Side-chain replacements in a minibinder against a lysozyme family protein

This site on a lysozyme family protein from Eubacteriales posed a problem of mixed chemistry. Tyrosine rings lay among small hydroxyl groups, glutamines and a charged arginine, so a binder had to cover nonpolar surface while leaving polar groups with partners or access to water.

Target sequence: MYYQPVVQKYAEQNGIPEYTDVLLAIMQVESGGKLTDIMQSSGSAGLPNDSLEEESSIRQGCTYFAHLLSKGKSLDCDLDCIIQAYNYGSGFLDYAAKFNGVYSTELAEKFAEKQSGGNTIQYDNPMAVQENGGWRYAYGNMFYARLVKQYLIE

Starting 64-residue minibinder: MSEQTRREIAFDKREIAELKRIIASLQRQLAASSNEDERASIEEDLEKNIFLLSATQKELAALQ

A model of the two together, with the target as the first chain:
């Protein structure tokens, strides 16, 4: 879409051009699935209204993901762990490494339970509603890697 | 110095200023927070933004 050239640029600058589609999927989740609406609002054929803030956000996201990718690879974490860490923070990669770096929904759930002290909040995302009736632990988003992967299915 | 390099320097300086404001705000939030899950979230946001600040400062230094 419109953001693909910008994401591609910063993925290349960070030496991770093969992860451009993953980065685009992350951006879709972070925007609540509204990237296309933002790109096309007010009859704009080009950049959104505050293009410098959005470009800065994309650059920072690519830089941070490249950091997580490097750390995750050094810890033998799979890609799903690395994607989940974009939401949870890099500490999740250290946690996942204790379980051979293999992502599972149970692992993501246990980390959020630990970090939240067991506190939960309502979460009405369709995936959460389908799975458990609409809740998550009050730390990050334990559904994050699965939500990102929905944008990667072709 | 090329016009593109001047624009990149200005872009990095703006990002550094914004990141410093975000970090200061997160530090104030952490100092005021007693909620366990809120504190854990603030600490991860701090780590992320401190990393980004360092990365942007290194880029700016390389341009000058």
């Amino acid at each position: 879409m419109y953001y693909q050239p910008v994401v591609q640029k910063y993925a290349e600058q960070n030496g991770i051009p093969e992860y451009t589609d993953v980065l685009l999927a992350i951006m879709q989740v972070e925007s609540g699935g509204k990237l296309t609406d933002i790109m096309q609002s007010s009859g704009s054929a080009g950049l959104p209204n505050d293009s410098l803030e959005e470009e800065s956000s994309i650059r920072q996201g690519c830089t941070y993901f490249a950091h997580l990718l490097s750390k995750g690879k050094s810890l033998d974490c799979d890609l799903d762990c690395i994607i989940q860490a974009y939401n949870y923070g890099s500490g999740f990669l250290d946690y996942a490494a204790k379980f051979n770096g293999v992502y599972s929904t149970e692992l993501a759930e246990k980390f959020a339970e630990k970090q939240s002290g067991g506190n939960t909040i309502q979460y009405d995302n369709p995936m959460a509603v389908q799975e458990n009736g609409g809740w998550r632990y009050a730390y990050g988003n334990m559904f994050y890697a699965r939500l990102v992967k929905q944008y990667l299915i072709e | 110095m090329s016009e593109q390099t001047r624009r990149e320097i200005a872009f990095d300086k703006r990002e550094i200023a914004e990141l410093k404001r975000i970090i200061a705000s997160l530090q104030r939030q952490l100092a005021a927070s007693s909620n366990e899950d809120e504190r854990a979230s603030i600490e991860e946001d701090l780590e992320k933004n401190i990393f980004l600040l360092s990365a942007t400062q290194k880029e700016l230094a390389a341009l000058q």

All structures and binding effects described here were computed, and none was tested experimentally. Each round altered the reference, meaning the best design up to that point. Replaced residues always belonged to the binder, and the residues they touched belonged to the target.

Round 1. Glu36→Val changed a residue in the binder's second helix that only grazed Lys114, Gln115 and Gly117. The variant was predicted to bind far better and became the reference. Valine made similarly faint contacts with Gln115, Ser116 and Gly117, but binder Ala40 now rested against Gln115. Removing a charge that is costly to dehydrate may have let this part of the helix settle closer.

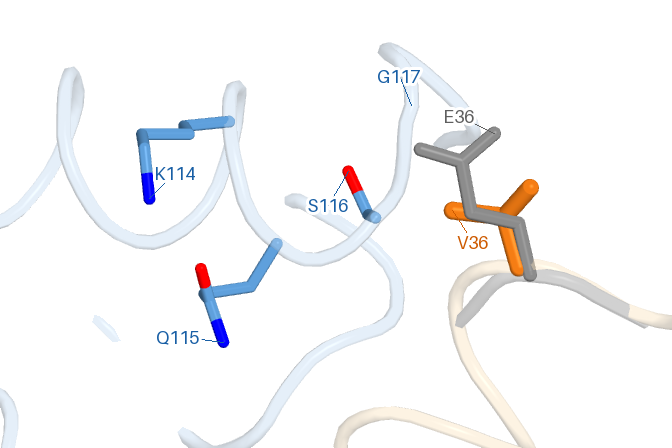
Glu36→Val, with the old side chain gray, the new one orange, and target Lys114, Gln115, Ser116 and Gly117 blue. These views use one predicted model apiece and draw its polar contacts as dashes; the text follows the consensus of the predictions, so the two can differ.

Round 2. Asp37→Glu lengthened an acid that lay against Ser116 and Ala138 and hydrogen-bonded to Asn119. This was predicted to weaken binding, so aspartate stayed. Glutamate preserved those interactions and added packing against Asn119, leaving the loss unexplained by contacts alone.

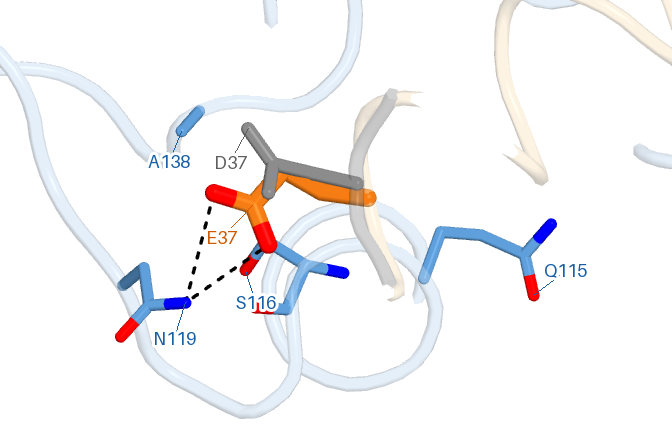
Asp37→Glu beside target Gln115, Ser116, Asn119 and Ala138.

Round 3. Phe11→Glu, Val36→Ser, Ser41→Ala and Glu59→Ala came together. Phe11, in the first helix, had covered Ser56 and Arg59, while Glu59 formed a salt bridge to that arginine. Val36 had brushed Gln115 through Gly117, and Ser41 had brushed Tyr139. The combination was predicted to bind worse and was dropped. Ala41 pressed against Tyr139, but target Arg59 lost both the ring and the bridge, a plausible cost that could not be separated from the other changes.

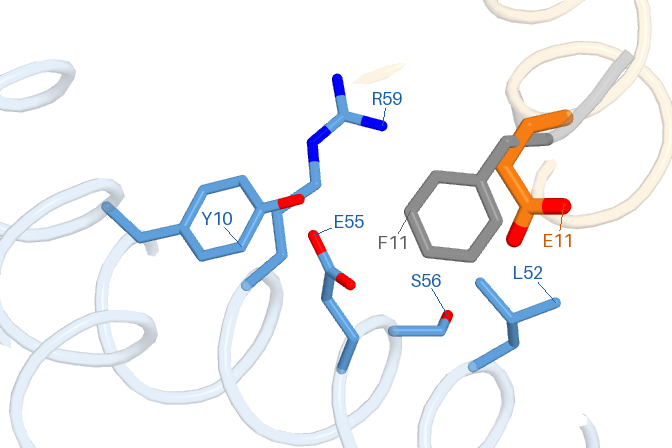
Phe11→Glu near target Glu55, Ser56 and Arg59.

Round 4. Asp37→Gly removed the side chain that met Ser116, Asn119 and Ala138. The replacement was predicted to strengthen binding and was carried forward. Glycine gave up the hydrogen bond and only skimmed the target, yet binder Ser41 came to rest on Tyr139. Together with round 2, this suggested that an acidic side chain here hindered the fit of its neighbors.

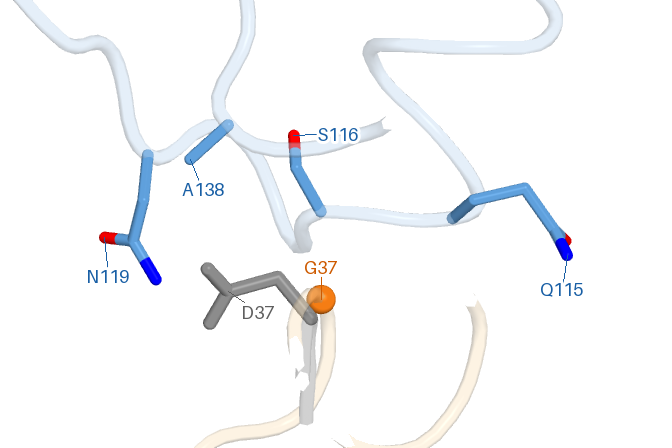
Asp37→Gly with target Gln115, Ser116, Asn119 and Ala138.

Round 5. Phe51→Gln exchanged a second-helix ring seated against Thr63, Tyr64 and His67 for a polar amide. Predicted to bind far worse, the variant was set aside. It could not be placed reliably on the target, probably because flexible glutamine could not supply the broad nonpolar face that this patch favored.

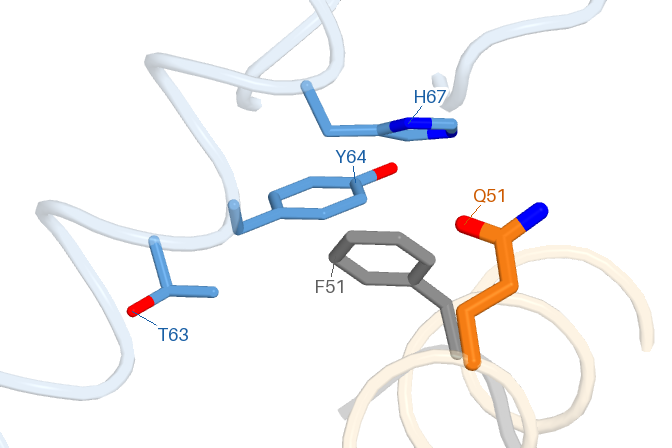
Phe51→Gln laid onto the earlier design's pose, with target Thr63, Tyr64 and His67.

Round 6. The replacements were Glu15→His, Glu44→Leu, Glu47→Asp and Leu52→Val. Glu15 had hydrogen-bonded to Ser56 and paired with Arg59, Glu44 had touched Gly89, Glu47 had hydrogen-bonded to Ser90, and Leu52 had leaned on Gln60 and Thr63. The set was predicted to weaken binding greatly and was not kept. The binder shifted, and although Leu44 reached Tyr88 and Tyr139, positions 15 and 47 lost their polar bonds and Val52 lost Thr63. The new nonpolar contacts apparently could not offset these losses.

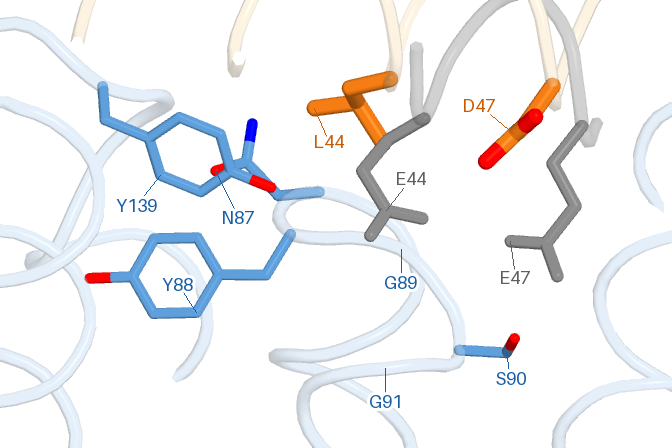
Glu44→Leu and Glu47→Asp among target Tyr88, Gly89, Ser90 and Tyr139.

Round 7. Phe11→Ser, Asp12→Trp and Leu19→Asn in the first helix accompanied Gly37→Tyr. Previously, Phe11 lay across Glu55, Ser56 and Arg59, Asp12 paired with Arg59, Leu19 grazed Gln60, and Gly37 skimmed Gln115, Ser116, Ala138 and Tyr139. This design was predicted to bind far worse, and the reference stood. In a shifted pose, Ser11 hydrogen-bonded to Arg59, Trp12 covered Arg59 and Thr63, and Tyr37 met Ile121 and Ala138. Binder Ala40 lost its packing, so the added bulk may have displaced the helices.

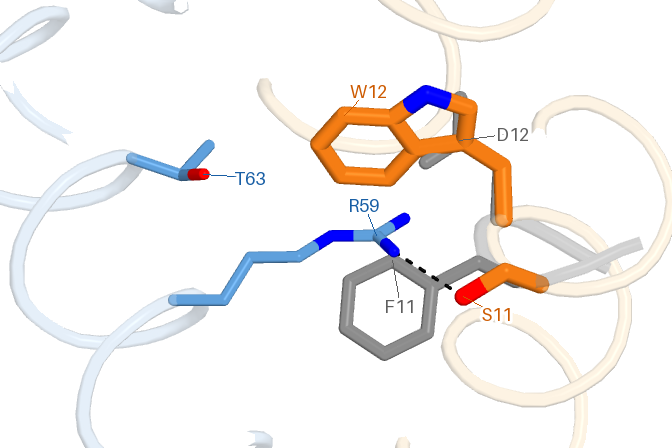
Phe11→Ser and Asp12→Trp near target Arg59 and Thr63, with the old binder laid onto the new pose.

Round 8. Phe11→Lys was combined with Ala40→Tyr, Glu44→Leu and Lys48→Phe. Phe11 had contacted Glu55, Ser56 and Arg59, while Ala40 sat against Gln115 and Tyr139, Glu44 against Gly89, and Lys48 against Tyr64. Together they were predicted to weaken binding sharply and were discarded. No dependable bound arrangement emerged. Crowding by tyrosine in alanine's small space was one possible cause.

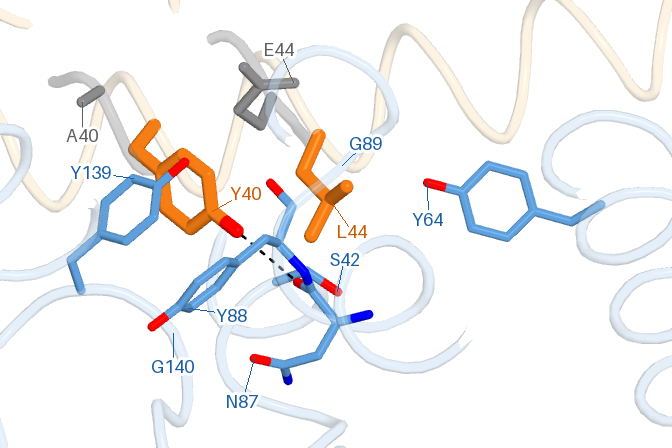
Ala40→Tyr and Glu44→Leu with target Asn87, Tyr88, Gly89 and Tyr139.

Round 9. This round joined Arg14→Ala, Glu15→Asn, Glu38→Asp and Lys48→Met. Arg14 had lightly touched target Leu52 and Glu53, Glu15 had engaged Ser56 and Arg59, Glu38 had lacked a regular partner, and Lys48 had lain along Tyr64. The variant was predicted to bind worse and went no further. Met48 retained the tyrosine contact and Asn15 the hydrogen bond to Ser56. The neutral amide could not form a salt bridge with Arg59, however, which may have contributed.

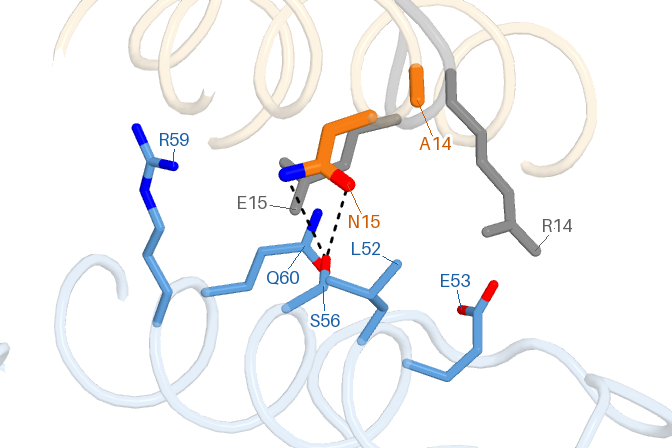
Glu15→Asn and Arg14→Ala near target Leu52, Glu53, Ser56 and Arg59.

Round 10. Lys58→Ala shortened a second-helix residue with no persistent target contact. The design was predicted to bind about as well as the reference, which was retained. Alanine also made no lasting contact, consistent with a position outside the interface.

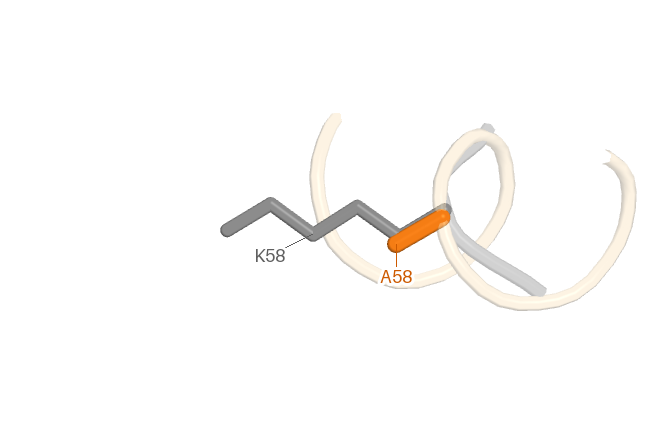
Lys58→Ala, with no target residue close enough to be drawn.

Round 11. Glu15→Asp, Ala40→Ser, Glu47→Asn and Glu59→Asn were tried together. Glu15 had bonded to Ser56 and Arg59, Ala40 had nestled against Gln115 and Tyr139, Glu47 had reached Ser90, and Glu59 had paired with Arg59. The replacements were predicted to weaken binding and were left behind. Asp15 kept both polar bonds, and Ser40 added one to the Gln115 backbone. Neither asparagine preserved its predecessor's bond, suggesting that reach or charge mattered at those positions.

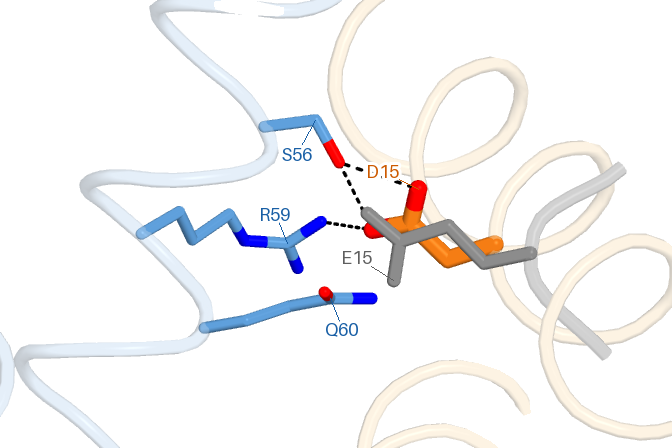
Glu15→Asp beside target Ser56, Arg59 and Gln60.

Round 12. Leu52→Glu put an acid where leucine had rested on Gln60 and Thr63. The variant was predicted to bind far worse, so leucine remained. Its position on the target was uncertain. Even polar residues offer carbon surfaces for packing, and burying a charge against these two neutral ones was probably costly.

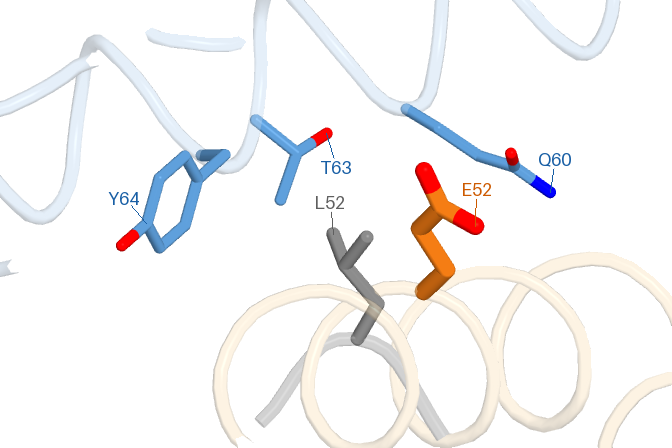
Leu52→Glu with target Gln60, Thr63 and Tyr64.

Round 13. Leu19→Tyr enlarged a side chain that just reached Gln60. This was predicted to weaken binding and was not adopted. Tyrosine made fuller contact with Gln60, so the contacts offered no clear explanation.

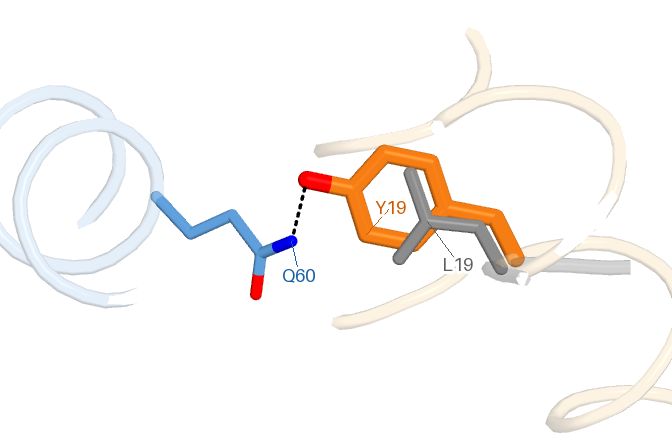
Leu19→Tyr beside target Gln60.

Round 14. Phe11→Arg came with Glu44→Ala, Ile50→Gln and Lys58→Ala. Phe11 had spanned Glu55, Ser56 and Arg59, Glu44 had met Gly89, and the other two had no consistent partners. The combination was predicted to bind better and became the reference. Arg11 lay against Arg59 despite their like charges, Ala44 brushed Tyr88, Gly89 and Tyr139, and Gln50 and Ala58 stayed clear. Shedding an unpaired acid at position 44 may have helped, but only Lys58→Ala had been tried alone, with little effect, so the source of the gain remained unknown.

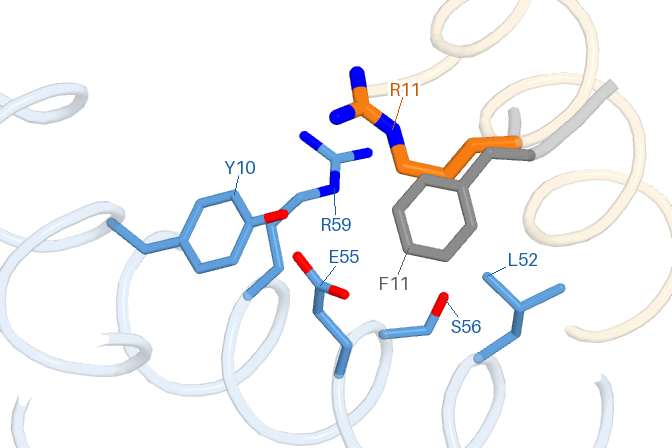
Phe11→Arg near target Glu55, Ser56 and Arg59.

Round 15. Gly37→Ser, Phe51→Asn, Ala55→Thr and Thr56→Trp all fell in the second helix. Phe51 had covered Thr63, Tyr64 and His67. The others had made glancing contacts: Gly37 around Ser116 and Ala138, Ala55 with Thr63, and Thr56 with Arg59. The design was predicted to bind far worse and was rejected. As in round 5, no reliable complex emerged, making loss of the ring a likely contributor.

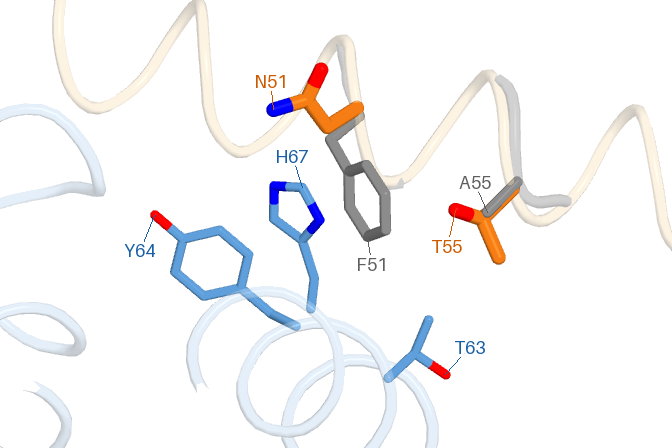
Phe51→Asn and Ala55→Thr laid onto the earlier design's pose, with target Thr63, Tyr64 and His67.

Round 16. Ser41→Gly removed a small side chain resting on Tyr139. Binding was predicted to be essentially unchanged, and serine was kept. Glycine only grazed the ring, suggesting that this contact contributed little by itself.

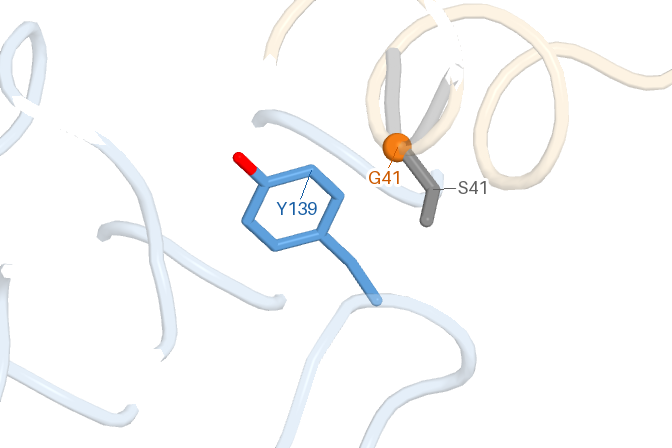
Ser41→Gly beside target Tyr139.

The best design overall came from round 14 and was predicted to bind far better than the start. It carried Phe11→Arg, Glu36→Val, Asp37→Gly, Glu44→Ala, Ile50→Gln and Lys58→Ala, and its interface was modeled with confidence.

Final sequence: MSEQTRREIARDKREIAELKRIIASLQRQLAASSNVGERASIEADLEKNQFLLSATQAELAALQ

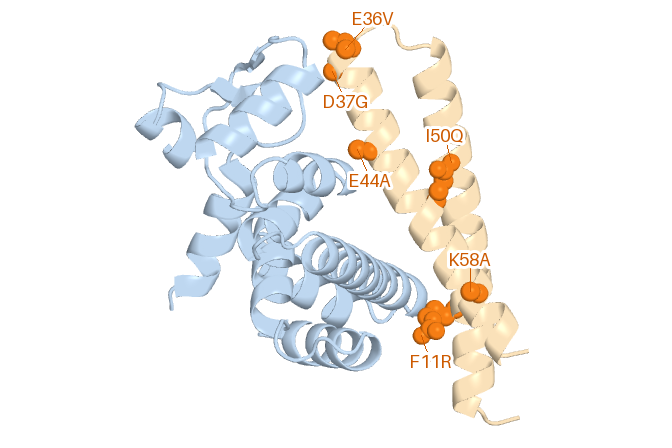
The final complex, with the target pale blue, the binder pale orange, and side chains that differ from the start as orange spheres.

Against this target, the predictions favored a nonpolar center: an aromatic ring at binder position 51 against Thr63, Tyr64 and His67, and leucine at 52 against Gln60 and Thr63. Around it, they favored acids at binder positions 12, 15 and 59 facing target Arg59, a glutamate at 47 long enough to reach Ser90, and a small residue at 40 against Gln115 and Tyr139, although that evidence came from combined replacements. Near the target's Gln115 to Gly117 stretch, valine at binder position 36 and glycine at 37 were preferred to acids. The predictions argued most clearly against polar replacements at binder positions 51 and 52, also against tyrosine at 19, and more tentatively against bulky rings at 12, 37 and 40.